Client: What is the starting design, and how does it sit on its target?

Consultant: It is a 91-residue minibinder against a SET domain-containing protein. All structures and outcomes here are computed from modeled complexes, not measured.

Client: These are the sequences.

Target: MPELRVDSSPIAGRGLFAVESLPAGTVVLRPEAPVHETGPVNHACDPNLGWAGDALVALRDVAAGEELVVDYAMSTADPDWFLRCHCPSYRCRQMVEGTDWRIPQLQARYAGHWAPEVQRLVDSG

Starting binder: PPPLANPANLEDFSEEELREIVRLILDRFFARYGMSYAGRRRRRRLRISFEEAEREIDELMRAYGLDPNAESEPYRDFRDFLLLEVVKYVN

This is the structural model for those sequences.
Amino acid sequence: MPELRVDSSPIAGRGLFAVESLPAGTVVLRPEAPVHETGPVNHACDPNLGWAGDALVALRDVAAGEELVVDYAMSTADPDWFLRCHCPSYRCRQMVEGTDWRIPQLQARYAGHWAPEVQRLVDSG
Amino acid sequence: PPPLANPANLEDFSEEELREIVRLILDRFFARYGMSYAGRRRRRRLRISFEEAEREIDELMRAYGLDPNAESEPYRDFRDFLLLEVVKYVN
């Protein structure tokens, strides 16, 4: 498991940061509670983490000191849940919702990287 | 609003420029239906199909000098994001 650090985040409150650079595919952590409820990983609409089973893995090379972020839509299907996002990416959806897994463009972009519960829904359509 | 000054290559735009292009295109899209992109709060459904929305987005991309049929990954990703932002409002 790589060395990680919790610190102040320009995104929201506290965030999780890589201490050292991480190659794509590195297993970062295995959350035991829903990340959208408990953190420590913040949401971004252009994430550098995605799911591989119950683990979060680097989707691309991550620089030392970079904040680790995941798209919360990958792991929630609660239709009453939502989040206002202000991330700087042009991909910022501004309103992230528990129904976002239904969006075909996200299904394609995040293929293979949905949390297991949500992957089952994506597979059933 | 006028076309962008350098329409030929998506990779030549900074992240901030891409955000502005997204805002311009989507503001024009939603303006056809009495809304703005920033003021879209949800619950409003437009009486158009996804195919109609897709054609309108493609027209708007062309108006800004962006080729909606470009096969490069940056172009496909950009177009997919525009479509993602409107799909919640179509039938």
């Amino acid at each position: 498991m790589p060395e990680l650090r919790v610190d102040s985040s320009p995104i929201a409150g506290r965030g999780l940061f890589a201490v050292e650079s991480l190659p794509a595919g590195t297993v970062v952590l295995r959350p035991e509670a829903p990340v959208h409820e408990t953190g420590p990983v913040n949401h971004a609409c252009d994430p550098n983490l995605g799911w591989a089973g119950d683990a979060l893995v680097a989707l691309r090379d991550v620089a030392a000191g970079e904040e680790l972020v995941v798209d919360y839509a990958m792991s929630t299907a609660d239709p009453d849940w939502f989040l206002r996002c202000h991330c700087p990416s042009y991909r910022c959806r501004q309103m992230v919702e528990g129904t976002d897994w239904r969006i075909p463009q996200l299904q394609a972009r995040y293929a293979g990287h949905w949390a297991p519960e949500v992957q089952r829904l994506v597979d059933s359509g | 609003p006028p076309p962008l000054a350098n329409p030929a290559n998506l990779e030549d735009f900074s992240e901030e420029e891409l955000r502005e292009i997204v805002r311009l295109i989507l503001d024009r899209f939603f303006a056809r239906y009495g809304m703005s992109y920033a003021g879209r709060r949800r619950r409003r459904r437009l009486r158009i199909s996804f195919e109609e929305a897709e054609r309108e987005i493609d027209e708007l991309m062309r108006a800004y000098g962006l080729d909606p049929n470009a096969e490069s990954e940056p172009y496909r990703d950009f177009r997919d994001f525009l479509l993602l932002e409107v799909v919640k409002y179509v039938n």

Consultant: The binder's first helix gathers E15, L18, R19 and V22 around Y90, in a target loop. Its third helix lays F78 and F81 against that same tyrosine, and L84, V87 and K88 against target I103. Binder D77 and K88 form salt bridges with target R91 and E97, while an arginine-rich binder loop reaches target R93, Q94 and M95.

Client: What does E85→M do?

Consultant: It gives a better predicted binder and becomes the running best. The third-helix glutamate only grazes target R93, whereas methionine rests against it, plausibly suiting the arginine's hydrocarbon stem. Binder R41 also gains contacts with target P79, F82 and E97, though binder R40 loses its hydrogen bond to Q94.

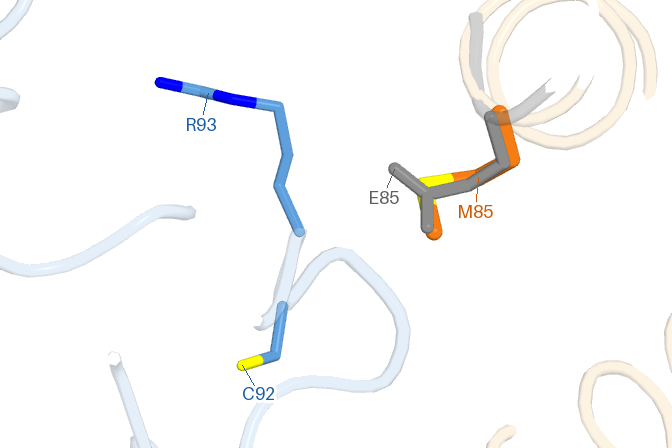
Binder E85→M beside target C92 and R93, with the old side chain gray, the new one orange and target residues blue. These views use one predicted model apiece and draw its polar contacts as dashes; the text follows the consensus of the predictions, so the two can differ.

Client: And F78→M, in the same helix?

Consultant: That is a poorer predicted binder, so F78 stays. Methionine hardly reaches target Y90, where phenylalanine makes close contact, and binder F81 shifts from Y90 toward target R93. Thinner cover over the tyrosine may be the cost here.

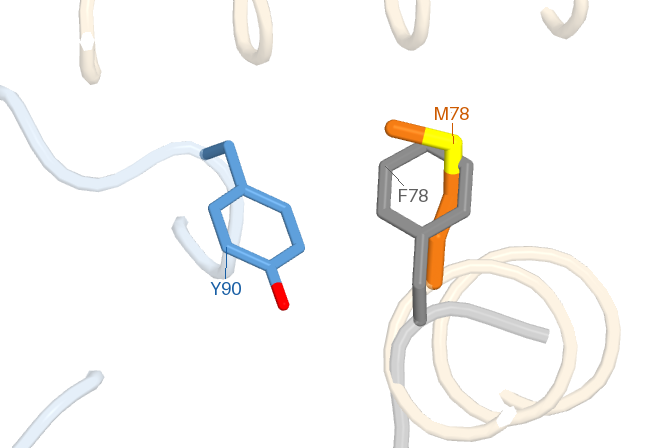
Binder F78→M beside target Y90.

Client: What about L84→D?

Consultant: The variant is a far poorer predicted binder, with no reliable placement on the target. The leucine nestles among target R93, I103, Q105 and L106. A short, charged aspartate probably cannot fill that space or repay the cost of shedding water.

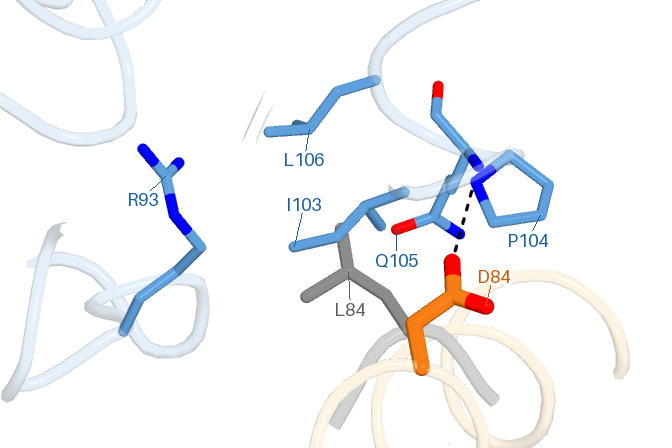
Binder L84→D among target R93, I103, P104, Q105 and L106.

Client: How does Y37→W fare in the binder's loop?

Consultant: Predicted binding is about the same, and Y37 remains. Tryptophan still lies against target Q94 but loses tyrosine's hydrogen bond to it, suggesting that bond is dispensable.

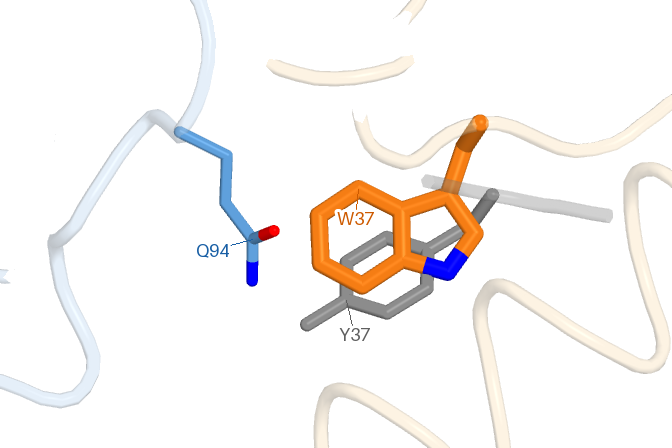
Binder Y37→W beside target Q94.

Client: Suppose we combine E15→A + R41→L + F81→L?

Consultant: Together they make a poorer predicted binder and are dropped. Alanine gives up hydrogen bonds to target S89 and the Y90 backbone. L41 loses hold of target P79, F82, M95 and E97, although binder R42 picks up F82 and E97. L81 keeps target Y90 and R91 but misses C92. No one edit can be blamed.

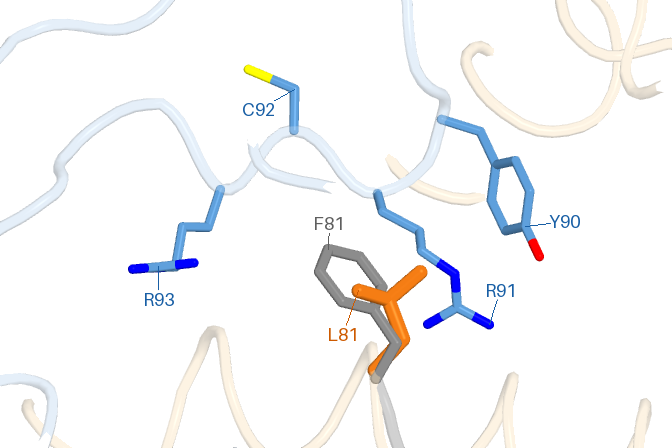
Binder F81→L near target Y90, R91, C92 and R93.

Client: And F81→M alone?

Consultant: A poorer predicted binder results, so phenylalanine stays. Like leucine, methionine contacts target Y90 and R91 but not C92, and binder E15 loses target S89. New contacts elsewhere do not compensate. The broad, rigid ring may simply fit this loop best.

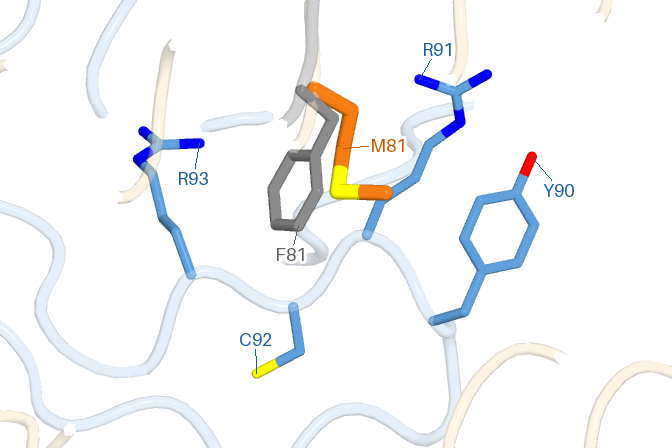
Binder F81→M near target Y90, R91, C92 and R93.

Client: What happens with R40→L?

Consultant: This better predicted binder becomes the running best. The arginine merely brushes target E97, and leucine only skims target R84, Q94 and M95, so direct contact explains little. The binder's loop rearranges, however, with R42 replacing R41 at target P79 and F82. Removing one of several crowded positive charges may help it settle.

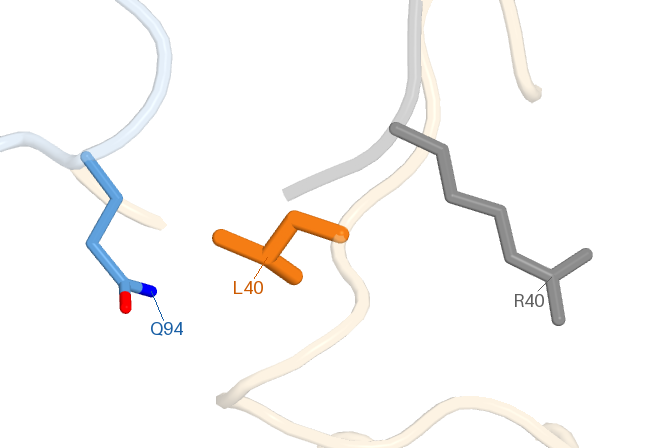
Binder R40→L near target Q94.

Client: Does Y75→V matter?

Consultant: It is an equally good predicted binder, near enough, and is not kept. Neither side chain at this third-helix position holds a lasting target contact. Binder D77 loses its salt bridge to target R91, and binder F81 its contact with C92, apparently at little cost.

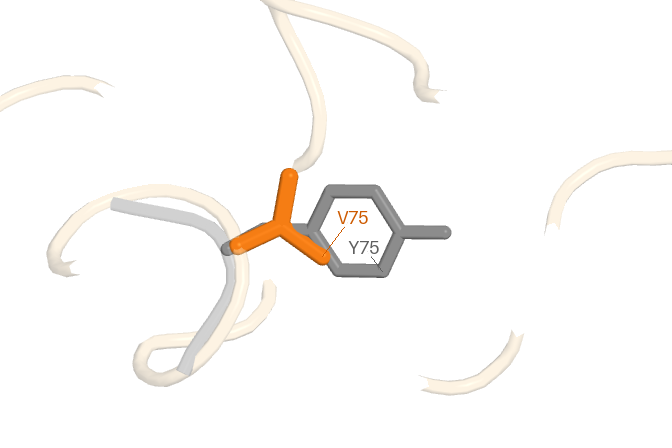
Binder Y75→V, with no target residue close enough to draw.

Client: What about V22→S, in the first helix?

Consultant: Serine makes it a poorer predicted binder, so valine stays. Valine presses against target Y90, which the smaller, polar serine scarcely reaches. Binder R19 also loses packing against target P88 and S89. A nonpolar neighbor seems to suit the tyrosine's ring.

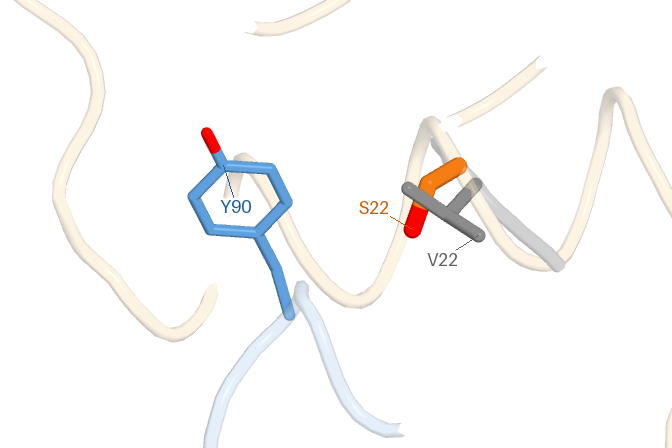
Binder V22→S beside target Y90.

Client: How about E15→Y + R42→I + K88→H?

Consultant: The combination is a far poorer predicted binder, and its position on the target is uncertain. In the running best, E15 hydrogen-bonds to target S89 and Y90, R42 forms a salt bridge with target E97, and K88 bridges to both E97 and D100. Removing these charged anchors probably hurts, but their shares cannot be separated.

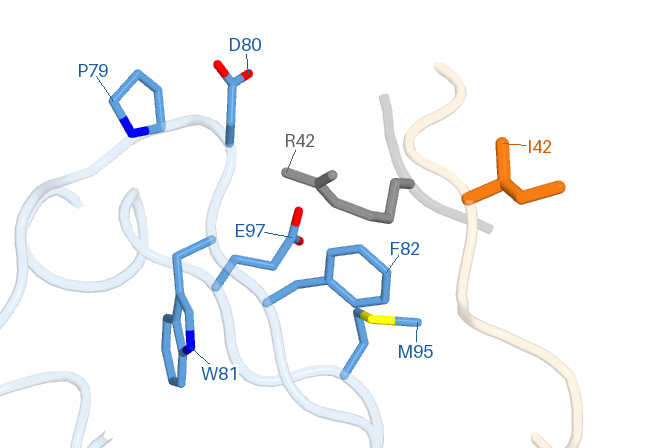
Binder R42→I, laid onto the earlier design's pose, near target P79, D80, W81, F82, M95 and E97.

Client: And L83→E + V87→M + K88→W?

Consultant: Those third-helix edits yield a far poorer predicted binder. Position 83 stays marginal to target Q105, while position 87 trades target I103 for P104. Tryptophan reaches I103 but forfeits lysine's salt bridges and its hydrogen bond to the target M95 backbone. Binder R43 also loses its bridge to target D80. Lost charge pairing is a plausible cause, though no edit is isolated.

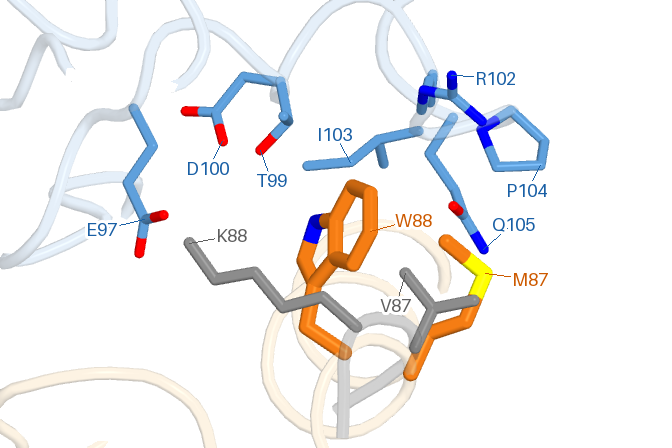
Binder K88→W and V87→M near target E97, D100, I103, P104 and Q105.

Client: What comes of E20→R + F78→M + D80→S?

Consultant: The result is a better predicted binder, and all three enter the running best. Position 20 has no lasting target contact either way, while M78 and S80 loosen contact with target Y90 and Q105, respectively. The gains lie in the binder's loop: Y37 hydrogen-bonds to the target C92 backbone, and A38's backbone to target R84 and Q94. F78→M alone is unfavorable in the earlier design, so context seems to matter, and no single edit earns the credit.

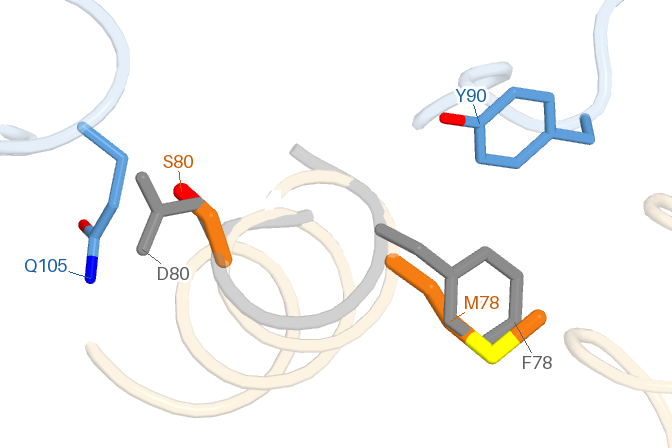
Binder F78→M and D80→S near target Y90 and Q105.

Client: What does R19→L do?

Consultant: It leaves a far poorer predicted binder, and R19 stays. Arginine lies along target P88, S89 and Y90 and hydrogen-bonds to the P88 backbone. Leucine, shorter and without a side-chain donor, retains only Y90. Binder A38 also loses its bond to target Q94.

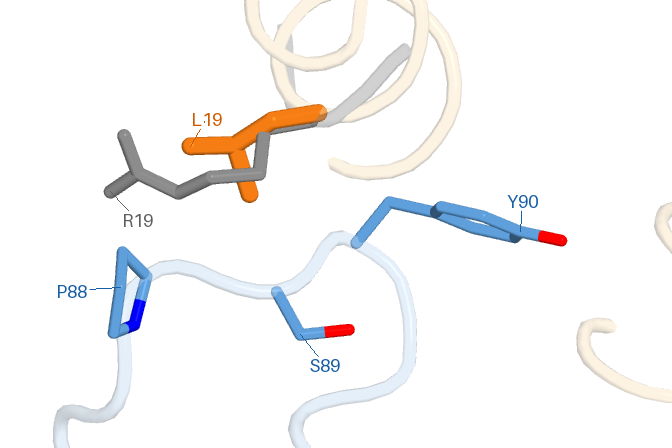
Binder R19→L beside target P88, S89 and Y90.

Client: And R19→K?

Consultant: Predicted binding is essentially unchanged, so the running best stands. Lysine preserves the hydrogen bond to target P88 and the packing against S89 and Y90. Compared with leucine, this suggests the position needs a long side chain with a positive, hydrogen-donating tip.

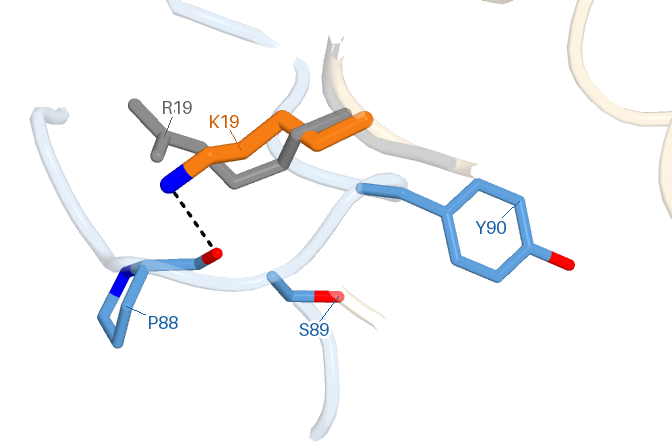
Binder R19→K beside target P88, S89 and Y90.

Client: What about N91→Q, at the binder's tail?

Consultant: It is neither a better nor a poorer predicted binder to any real degree, and is not adopted. Neither amide makes a consistent target contact.

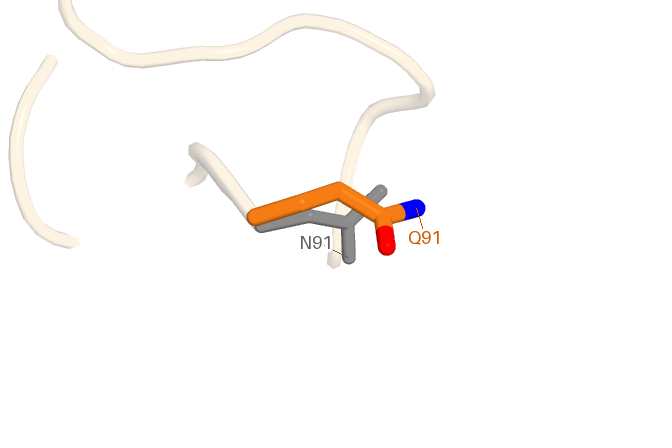
Binder N91→Q, with no target residue close enough to draw.

Client: And L83→I?

Consultant: That variant is a far poorer predicted binder, so leucine stays. Both side chains only graze target Q105, so local contacts do not explain it. Binder K88 gains contact with target I103, but the backbones of binder A38 and L40 lose hydrogen bonds to target R84, and A38 also to Q94. Isoleucine branches close to the backbone, which may disturb the helix and, indirectly, the loop.

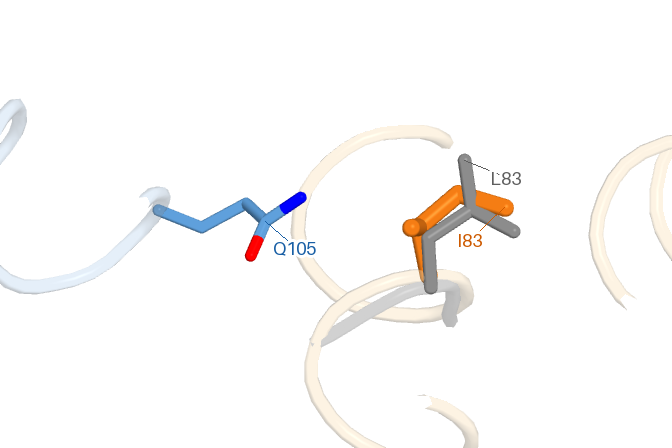
Binder L83→I near target Q105.

Client: Which design is best overall?

Consultant: The one carrying E20→R + R40→L + F78→M + D80→S + E85→M. It is a far better predicted binder than the start, with a confidently modeled interface.

Final binder: PPPLANPANLEDFSEEELRRIVRLILDRFFARYGMSYAGLRRRRRLRISFEEAEREIDELMRAYGLDPNAESEPYRDMRSFLLLMVVKYVN

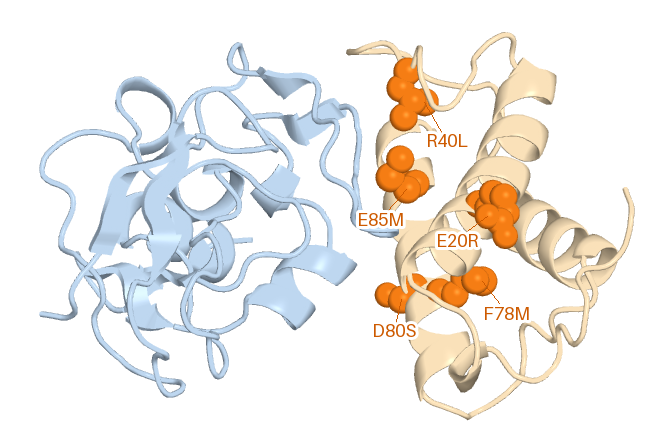
The final complex, with the target pale blue, the binder pale orange and side chains that differ from the start as orange spheres.

Client: So what does this target want from a binder?

Consultant: Around target P88 to C92, the predictions favor a long, positive hydrogen-bond donor at binder position 19, nonpolar valine at 22 and an aromatic ring at 81. They favor leucine at binder 84, against target I103 and L106, and methionine at 85, along target R93.

The best model also pairs binder R42, R43 and K88 with the target's acidic E97, D80 and D100, and binder E15 with target S89 and Y90, though none of these is edited alone. The binder's loop adds backbone hydrogen bonds to target R84 and Q94, with leucine preferred over arginine at 40.

The predictions argue against aspartate at binder 84, leucine at 19, serine at 22, methionine at 81 and combinations that strip out the charged anchors. They also disfavor isoleucine at 83, so even a conservative edit at the edge of the interface deserves caution.